The surface this nanobody covers is made mostly of loops, with a little strand alongside, on a cupin from Pseudomonadota. Prolines and glycines feature in it, so much of what it presents is backbone and small rings.

The target sequence, possibly one domain of the protein: MHEGLPTATASPTCRVLRASDPALAEQGVFYASGISAQTTGATGLSLHRVTIPPGGLARPHLHAAHETAIYALTGTSKVWYGAALEHHEVVAAGDFLYIPAGMPHQPYNDGAEPAVVLVARTDPNTQESVVLLPELDHLHG

The starting nanobody: EVQLVESGGGLVQTGDSLRLSCAASGSIDGFFFMAWFRQAPGKQRELVARVSRGGTTSYADFAKVRFTISRDTAKQTVYLQMSSLRPEDTAVYYCAVLLKKGLYWGQGTQVTVSS

The predicted pose of the binder on its target:
Amino acid sequence: MHEGLPTATASPTCRVLRASDPALAEQGVFYASGISAQTTGATGLSLHRVTIPPGGLARPHLHAAHETAIYALTGTSKVWYGAALEHHEVVAAGDFLYIPAGMPHQPYNDGAEPAVVLVARTDPNTQESVVLLPELDHLHG
Amino acid sequence: EVQLVESGGGLVQTGDSLRLSCAASGSIDGFFFMAWFRQAPGKQRELVARVSRGGTTSYADFAKVRFTISRDTAKQTVYLQMSSLRPEDTAVYYCAVLLKKGLYWGQGTQVTVSS
């Protein structure tokens, strides 16, 4: 069926990925599968829709080699960032957030509405290249 | 069919303590966290405290000193111990649990703190 859209042995082609049901990941956010090496053969980027449910708190983490760009679709989320998570920002619908490679961050949603964002990363893999920072788990919860 | 039933609310005086309870009927195996939210008159519902399956807790700033969240794992129950209550704590308090299928809410329990 996918003639002309194979793995590493053939030329890539345009693909439309139809909307799918999101899945709850281990860190407590919902990922809807999007563009990645695994879904489209992408080599330089990924794009996923992520929902942070009310009360959701991701674990502190960073991406060692990859930049992240985020666009907030609906709702409001918040993020702690910095070497000791000492900085704070609010990301409202319509806002953009840039996270450089190597930057510790911990996104969360302390409101009662879901926060929905698009997450683009210069990592083409479906599973994020996440480096957890357990030494920071206690700082904000 | 998870249902959450809150109890322990009521009318109390400034400075009093209350303990809220929330029991889950139906299995919550594999839950990610249980939490308390509150909604004061004319305000948006806001997170008070959460506790993960592994026992890690986090609190809103207003709750950090005066409120404690805890669980009884055997009874599938989460508690909110509230102390030094103030009139601004007056709200409907809601229990929530995050399961793989989504977030489930209780019906709420009223806490009223009078002067």

Numbering runs sequentially along each chain, not by an antibody scheme. At the start, both CDR and framework residues of the binder gather around the target loop P53, P54, G55, G56 and L57. Every structure here is predicted, and every effect comes from comparing computed interfaces, with nothing measured. Each mutant is made from, and judged against, the best design so far, called the reference.

Q: What does L98Y do in the binder's CDR3?

A: It is predicted to diminish binding. Leucine rests against target L24, F30 and P53, whereas the tyrosine mutant cannot be placed with confidence. This nonpolar patch may not accommodate a longer, hydroxyl-tipped ring. L98 stays.

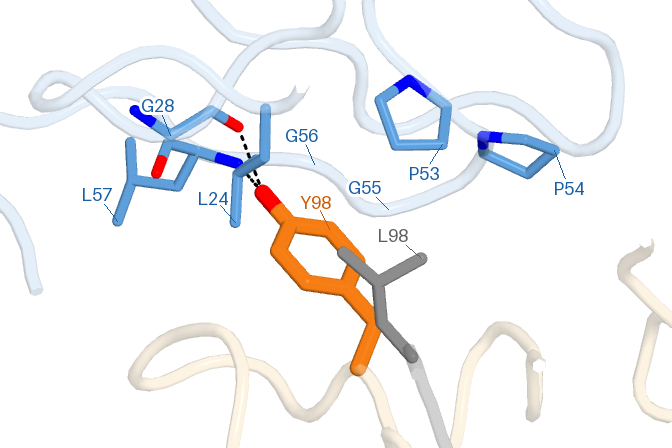
L98Y is shown with the old side chain in gray, the new one in orange, and target residues including L24, P53 and P54 in blue. These views use one predicted model apiece and draw its polar contacts as dashes; only those that persist from model to model count as bonds in the text.

Q: What about T56Y in CDR2 together with L103P in CDR3?

A: The modelled interface improves, and this mutant becomes the reference. Binder T56 only grazes target G141, and its replacement has no consistent contact. P103 lies against target P54, as the leucine does, while binder W105 gains contact with target A112. Proline may stiffen CDR3 usefully, but neither mutation can take the credit alone.

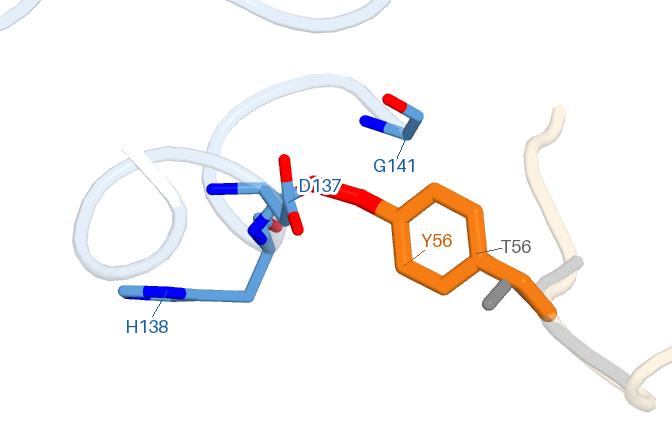
T56Y appears with target D137, H138 and G141.

Q: How does L99I, in CDR3, compare?

A: It scores below the reference. L99 merely brushes target L24, yet with isoleucine the binder has no reliable placement. So faint a contact does not explain the result.

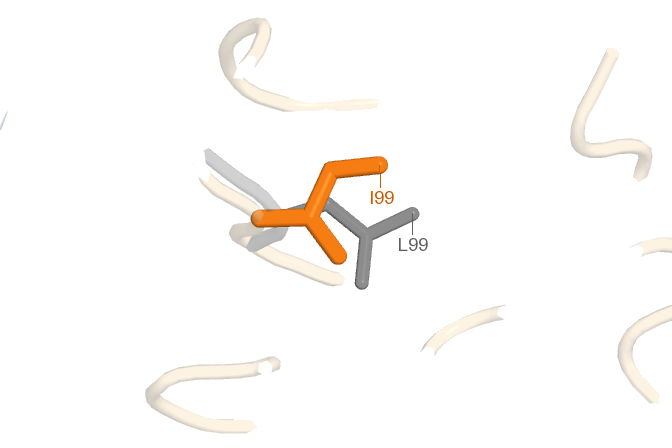
L99I is shown with no target residue near enough to draw.

Q: Suppose we make G102V, also in CDR3?

A: The modelled interface deteriorates sharply. G102 just reaches target F30, and the valine mutant's position is uncertain. There may be little room for a side chain here, or the loop may need a backbone shape that favors glycine.

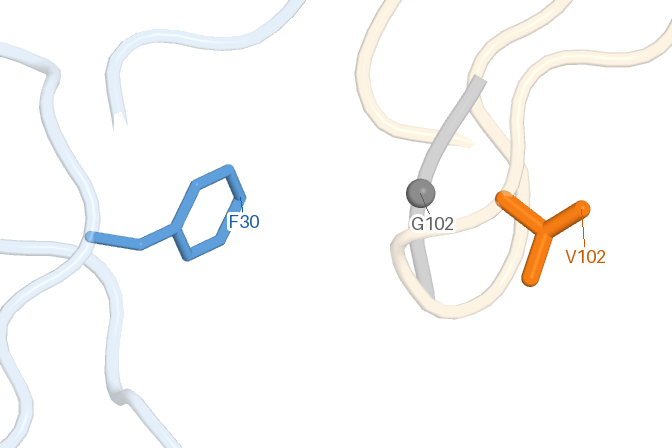
G102V is drawn beside target F30.

Q: Moving to CDR1, what follows from F33W?

A: This mutant scores far below the reference. F33 lies against target G55 and G56, and no dependable complex emerges with tryptophan. Glycines leave their backbone open to a flat ring, and the larger indole probably fits that space poorly.

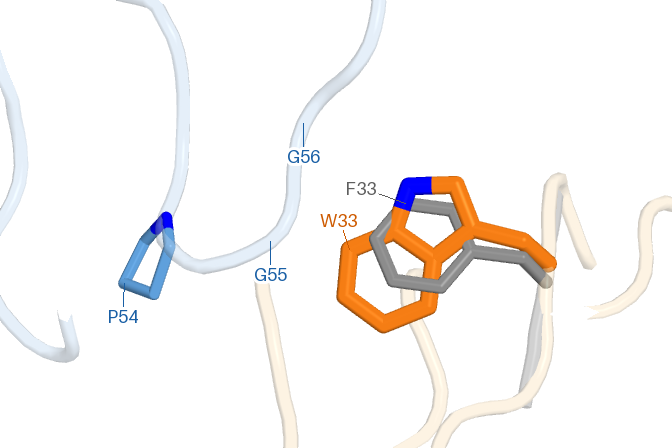
F33W is seen with target P54, G55 and G56.

Q: What if F32E in CDR1 is paired with R50L in CDR2?

A: The pair is predicted to diminish binding greatly. In the reference, binder F32 contacts target L24, and binder R50 hydrogen-bonds to the backbone of target G55. The mutant cannot be positioned reliably. A leucine side chain cannot make that bond, which is a plausible cause, though the two effects are not separated.

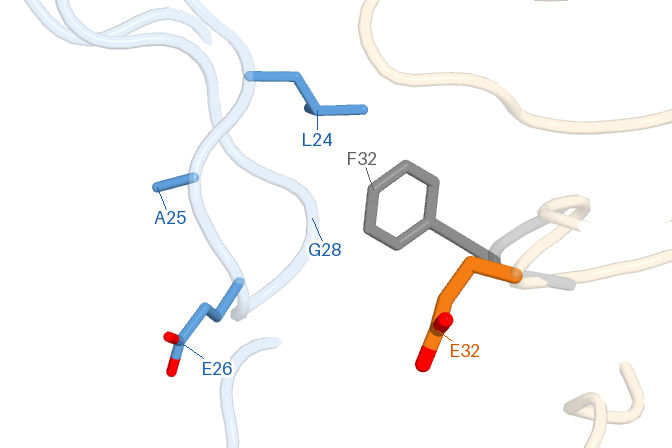
F32E is laid onto the reference pose, near target L24, A25, E26 and G28.

Q: And F33D in CDR1 with Y56F in CDR2?

A: The modelled interface deteriorates severely, leaving the binder's placement unresolved. Binder Y56 has no lasting contact to lose, while F33 covers target G55 and G56. Suspicion therefore falls on trading that ring for a small, charged group, although Y56F may contribute.

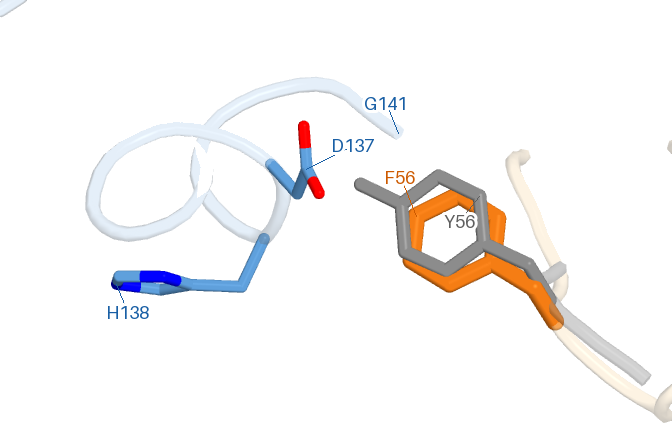
Y56F is overlaid on the reference pose, with target D137, H138 and G141.

Q: Back in CDR3, how does G102R fare?

A: It scores far below the reference. Glycine's light touch on target F30 gives way to an uncertain complex. Since branched, nonpolar valine and long, charged arginine both do badly, the likely requirement is glycine's small size or backbone freedom.

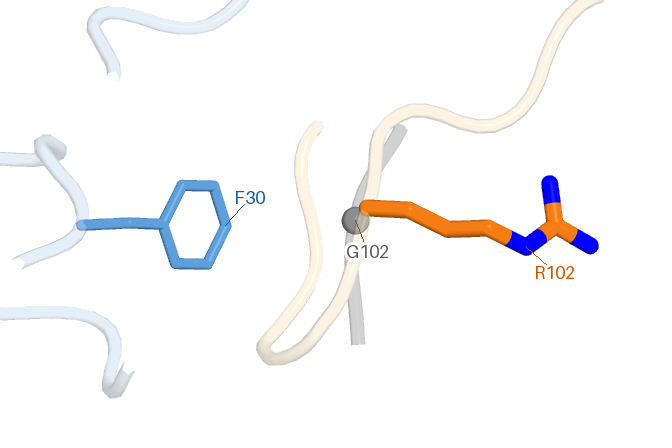
G102R is shown next to target F30.

Q: What comes of combining R50N in CDR2 with P103M in CDR3?

A: Together they are predicted to diminish binding markedly. The reference has R50 bonded to the backbone of target G55 and P103 against target P54, while the mutant has no trustworthy pose. Asparagine may be too short to make the bond, and methionine may loosen CDR3. Either could be responsible.

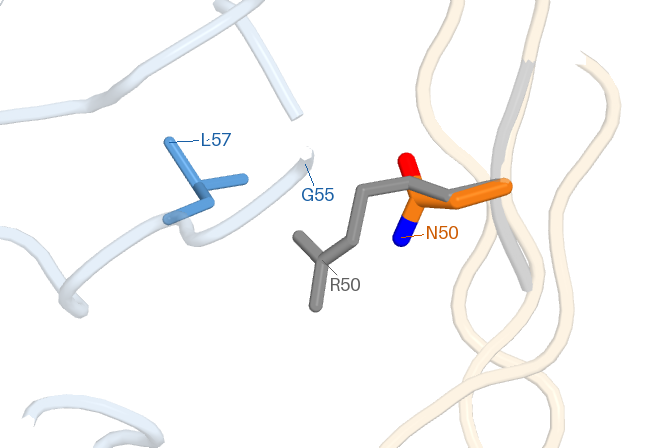
R50N is superimposed on the reference pose, beside target G55 and L57.

Q: What is the effect of S52D in CDR2?

A: It is predicted to boost binding greatly, and it joins T56Y and L103P in the reference. Neither serine nor aspartate keeps a steady contact with the target, so contacts do not explain the gain. An effect on CDR2's shape or the binder's charge is conceivable.

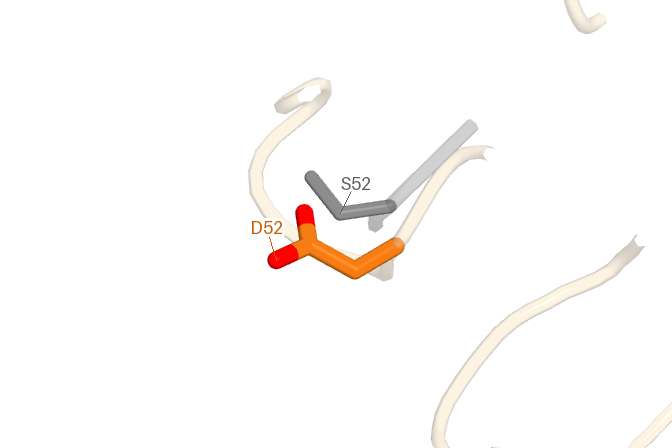
S52D is shown with no target residue within drawing range.

Q: Where does F33I, in CDR1, land?

A: It scores far below the new reference. With the ring over target G55 and G56 replaced, the binder finds no convincing placement. Isoleucine is also hydrophobic, which suggests that the flat shape matters too.

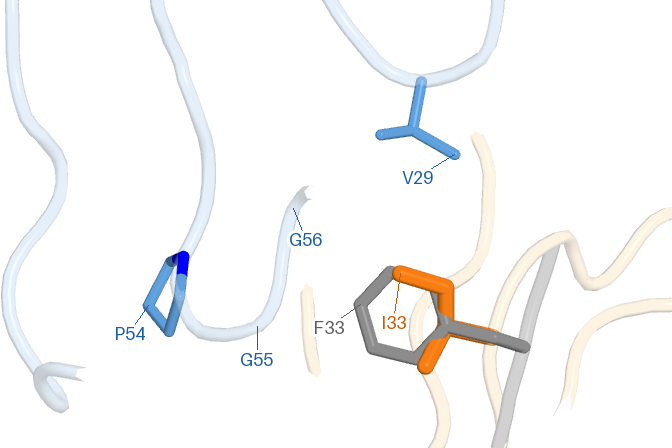
F33I is laid onto the reference pose, with target V29, P54, G55 and G56.

Q: What about the neighboring mutation, M34I?

A: The modelled interface deteriorates. Neither residue consistently touches the target, but binder P103 loses its contact with target P54. This position usually faces the nanobody's core, so a branched side chain may shift the loops from within. M34 is kept.

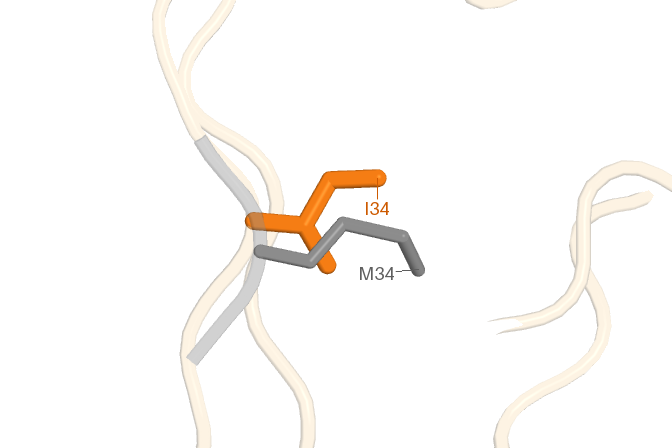
M34I appears without any target residue close enough to include.

Q: What does R50D do in CDR2?

A: It is predicted to diminish binding steeply. R50 now both bonds to the backbone of target G55 and leans on target L57, and the mutant yields no reliable complex. Aspartate lacks arginine's reach and its hydrogen-bond donors, probably forfeiting both interactions. This time the loss belongs to position 50 alone.

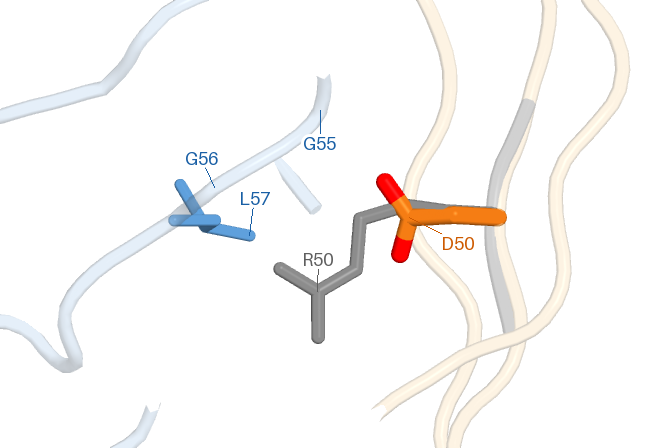
R50D is overlaid on the reference pose, near target G55, G56 and L57.

Q: And F32D in CDR1?

A: It scores above the reference and is carried forward. F32 by now rests on target V29, whereas aspartate only skims target L24, E26 and G28, and binder P103 loses contact with target P54. These contacts do not account for the gain. The ring, whose partners shift between references, appears dispensable. That hints that R50L drives the loss seen with F32E, though glutamate is never tested alone.

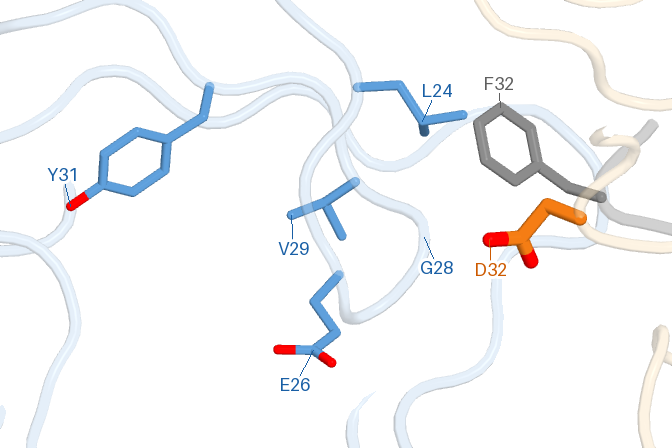
F32D is drawn with target L24, E26, G28, V29 and Y31.

Q: With D32 beside it, how does F33I behave?

A: The modelled interface again deteriorates sharply. F33 still covers target G55 and G56 in the reference, and the isoleucine mutant still cannot be confidently placed. The preference for phenylalanine holds in both backgrounds.

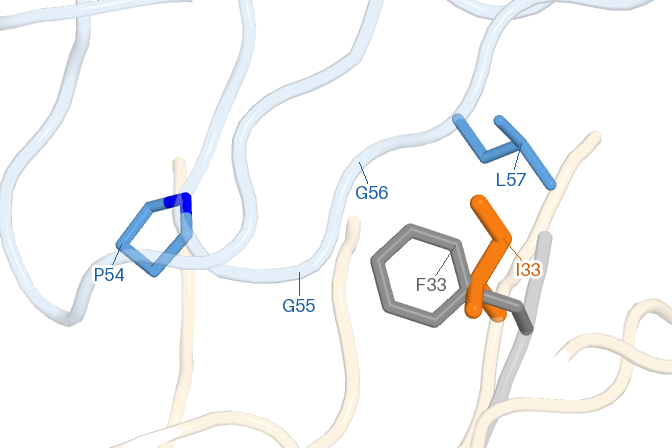
F33I is shown with target P54, G55, G56 and L57.

The best design carries F32D, S52D, T56Y and L103P. It scores far above the start, and its interface is predicted with moderate confidence.

Its sequence: EVQLVESGGGLVQTGDSLRLSCAASGSIDGFDFMAWFRQAPGKQRELVARVDRGGYTSYADFAKVRFTISRDTAKQTVYLQMSSLRPEDTAVYYCAVLLKKGPYWGQGTQVTVSS

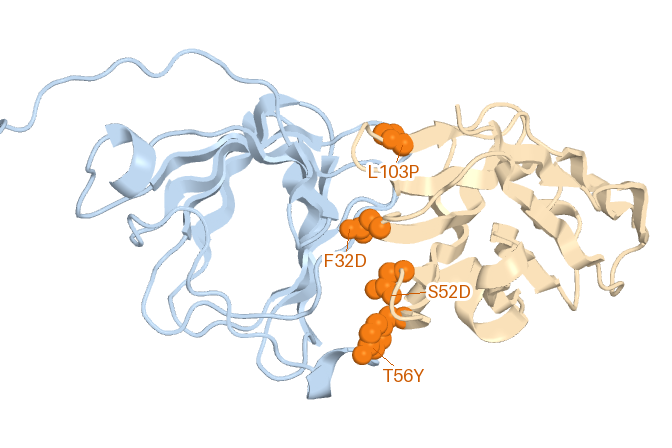
The final complex shows the target in pale blue, the binder in pale orange, and the side chains changed by F32D, S52D, T56Y and L103P as orange spheres.

For this target, the predictions favor a binder that fits closely around the proline and glycine loop. They favor phenylalanine at binder position 33, over target G55 and G56; arginine at 50, bonding to the backbone of target G55 and lying against L57; and leucine at 98, against target F30 and P53. The framework, untested by mutation, supplies the rest: F37 and W105 meet target P54, F37 and R45 meet target A112, and L47 contacts target G55 and D110, sharing a backbone hydrogen bond with the latter.

Outside these contacts, the predictions prefer aspartate at binder positions 52 and 32, Y56 and P103 as a pair, and glycine at 102. They argue against isoleucine at 34 or 99 and tyrosine at 98, and most strongly against replacing F33, shortening R50 or adding a bulky side chain at 102.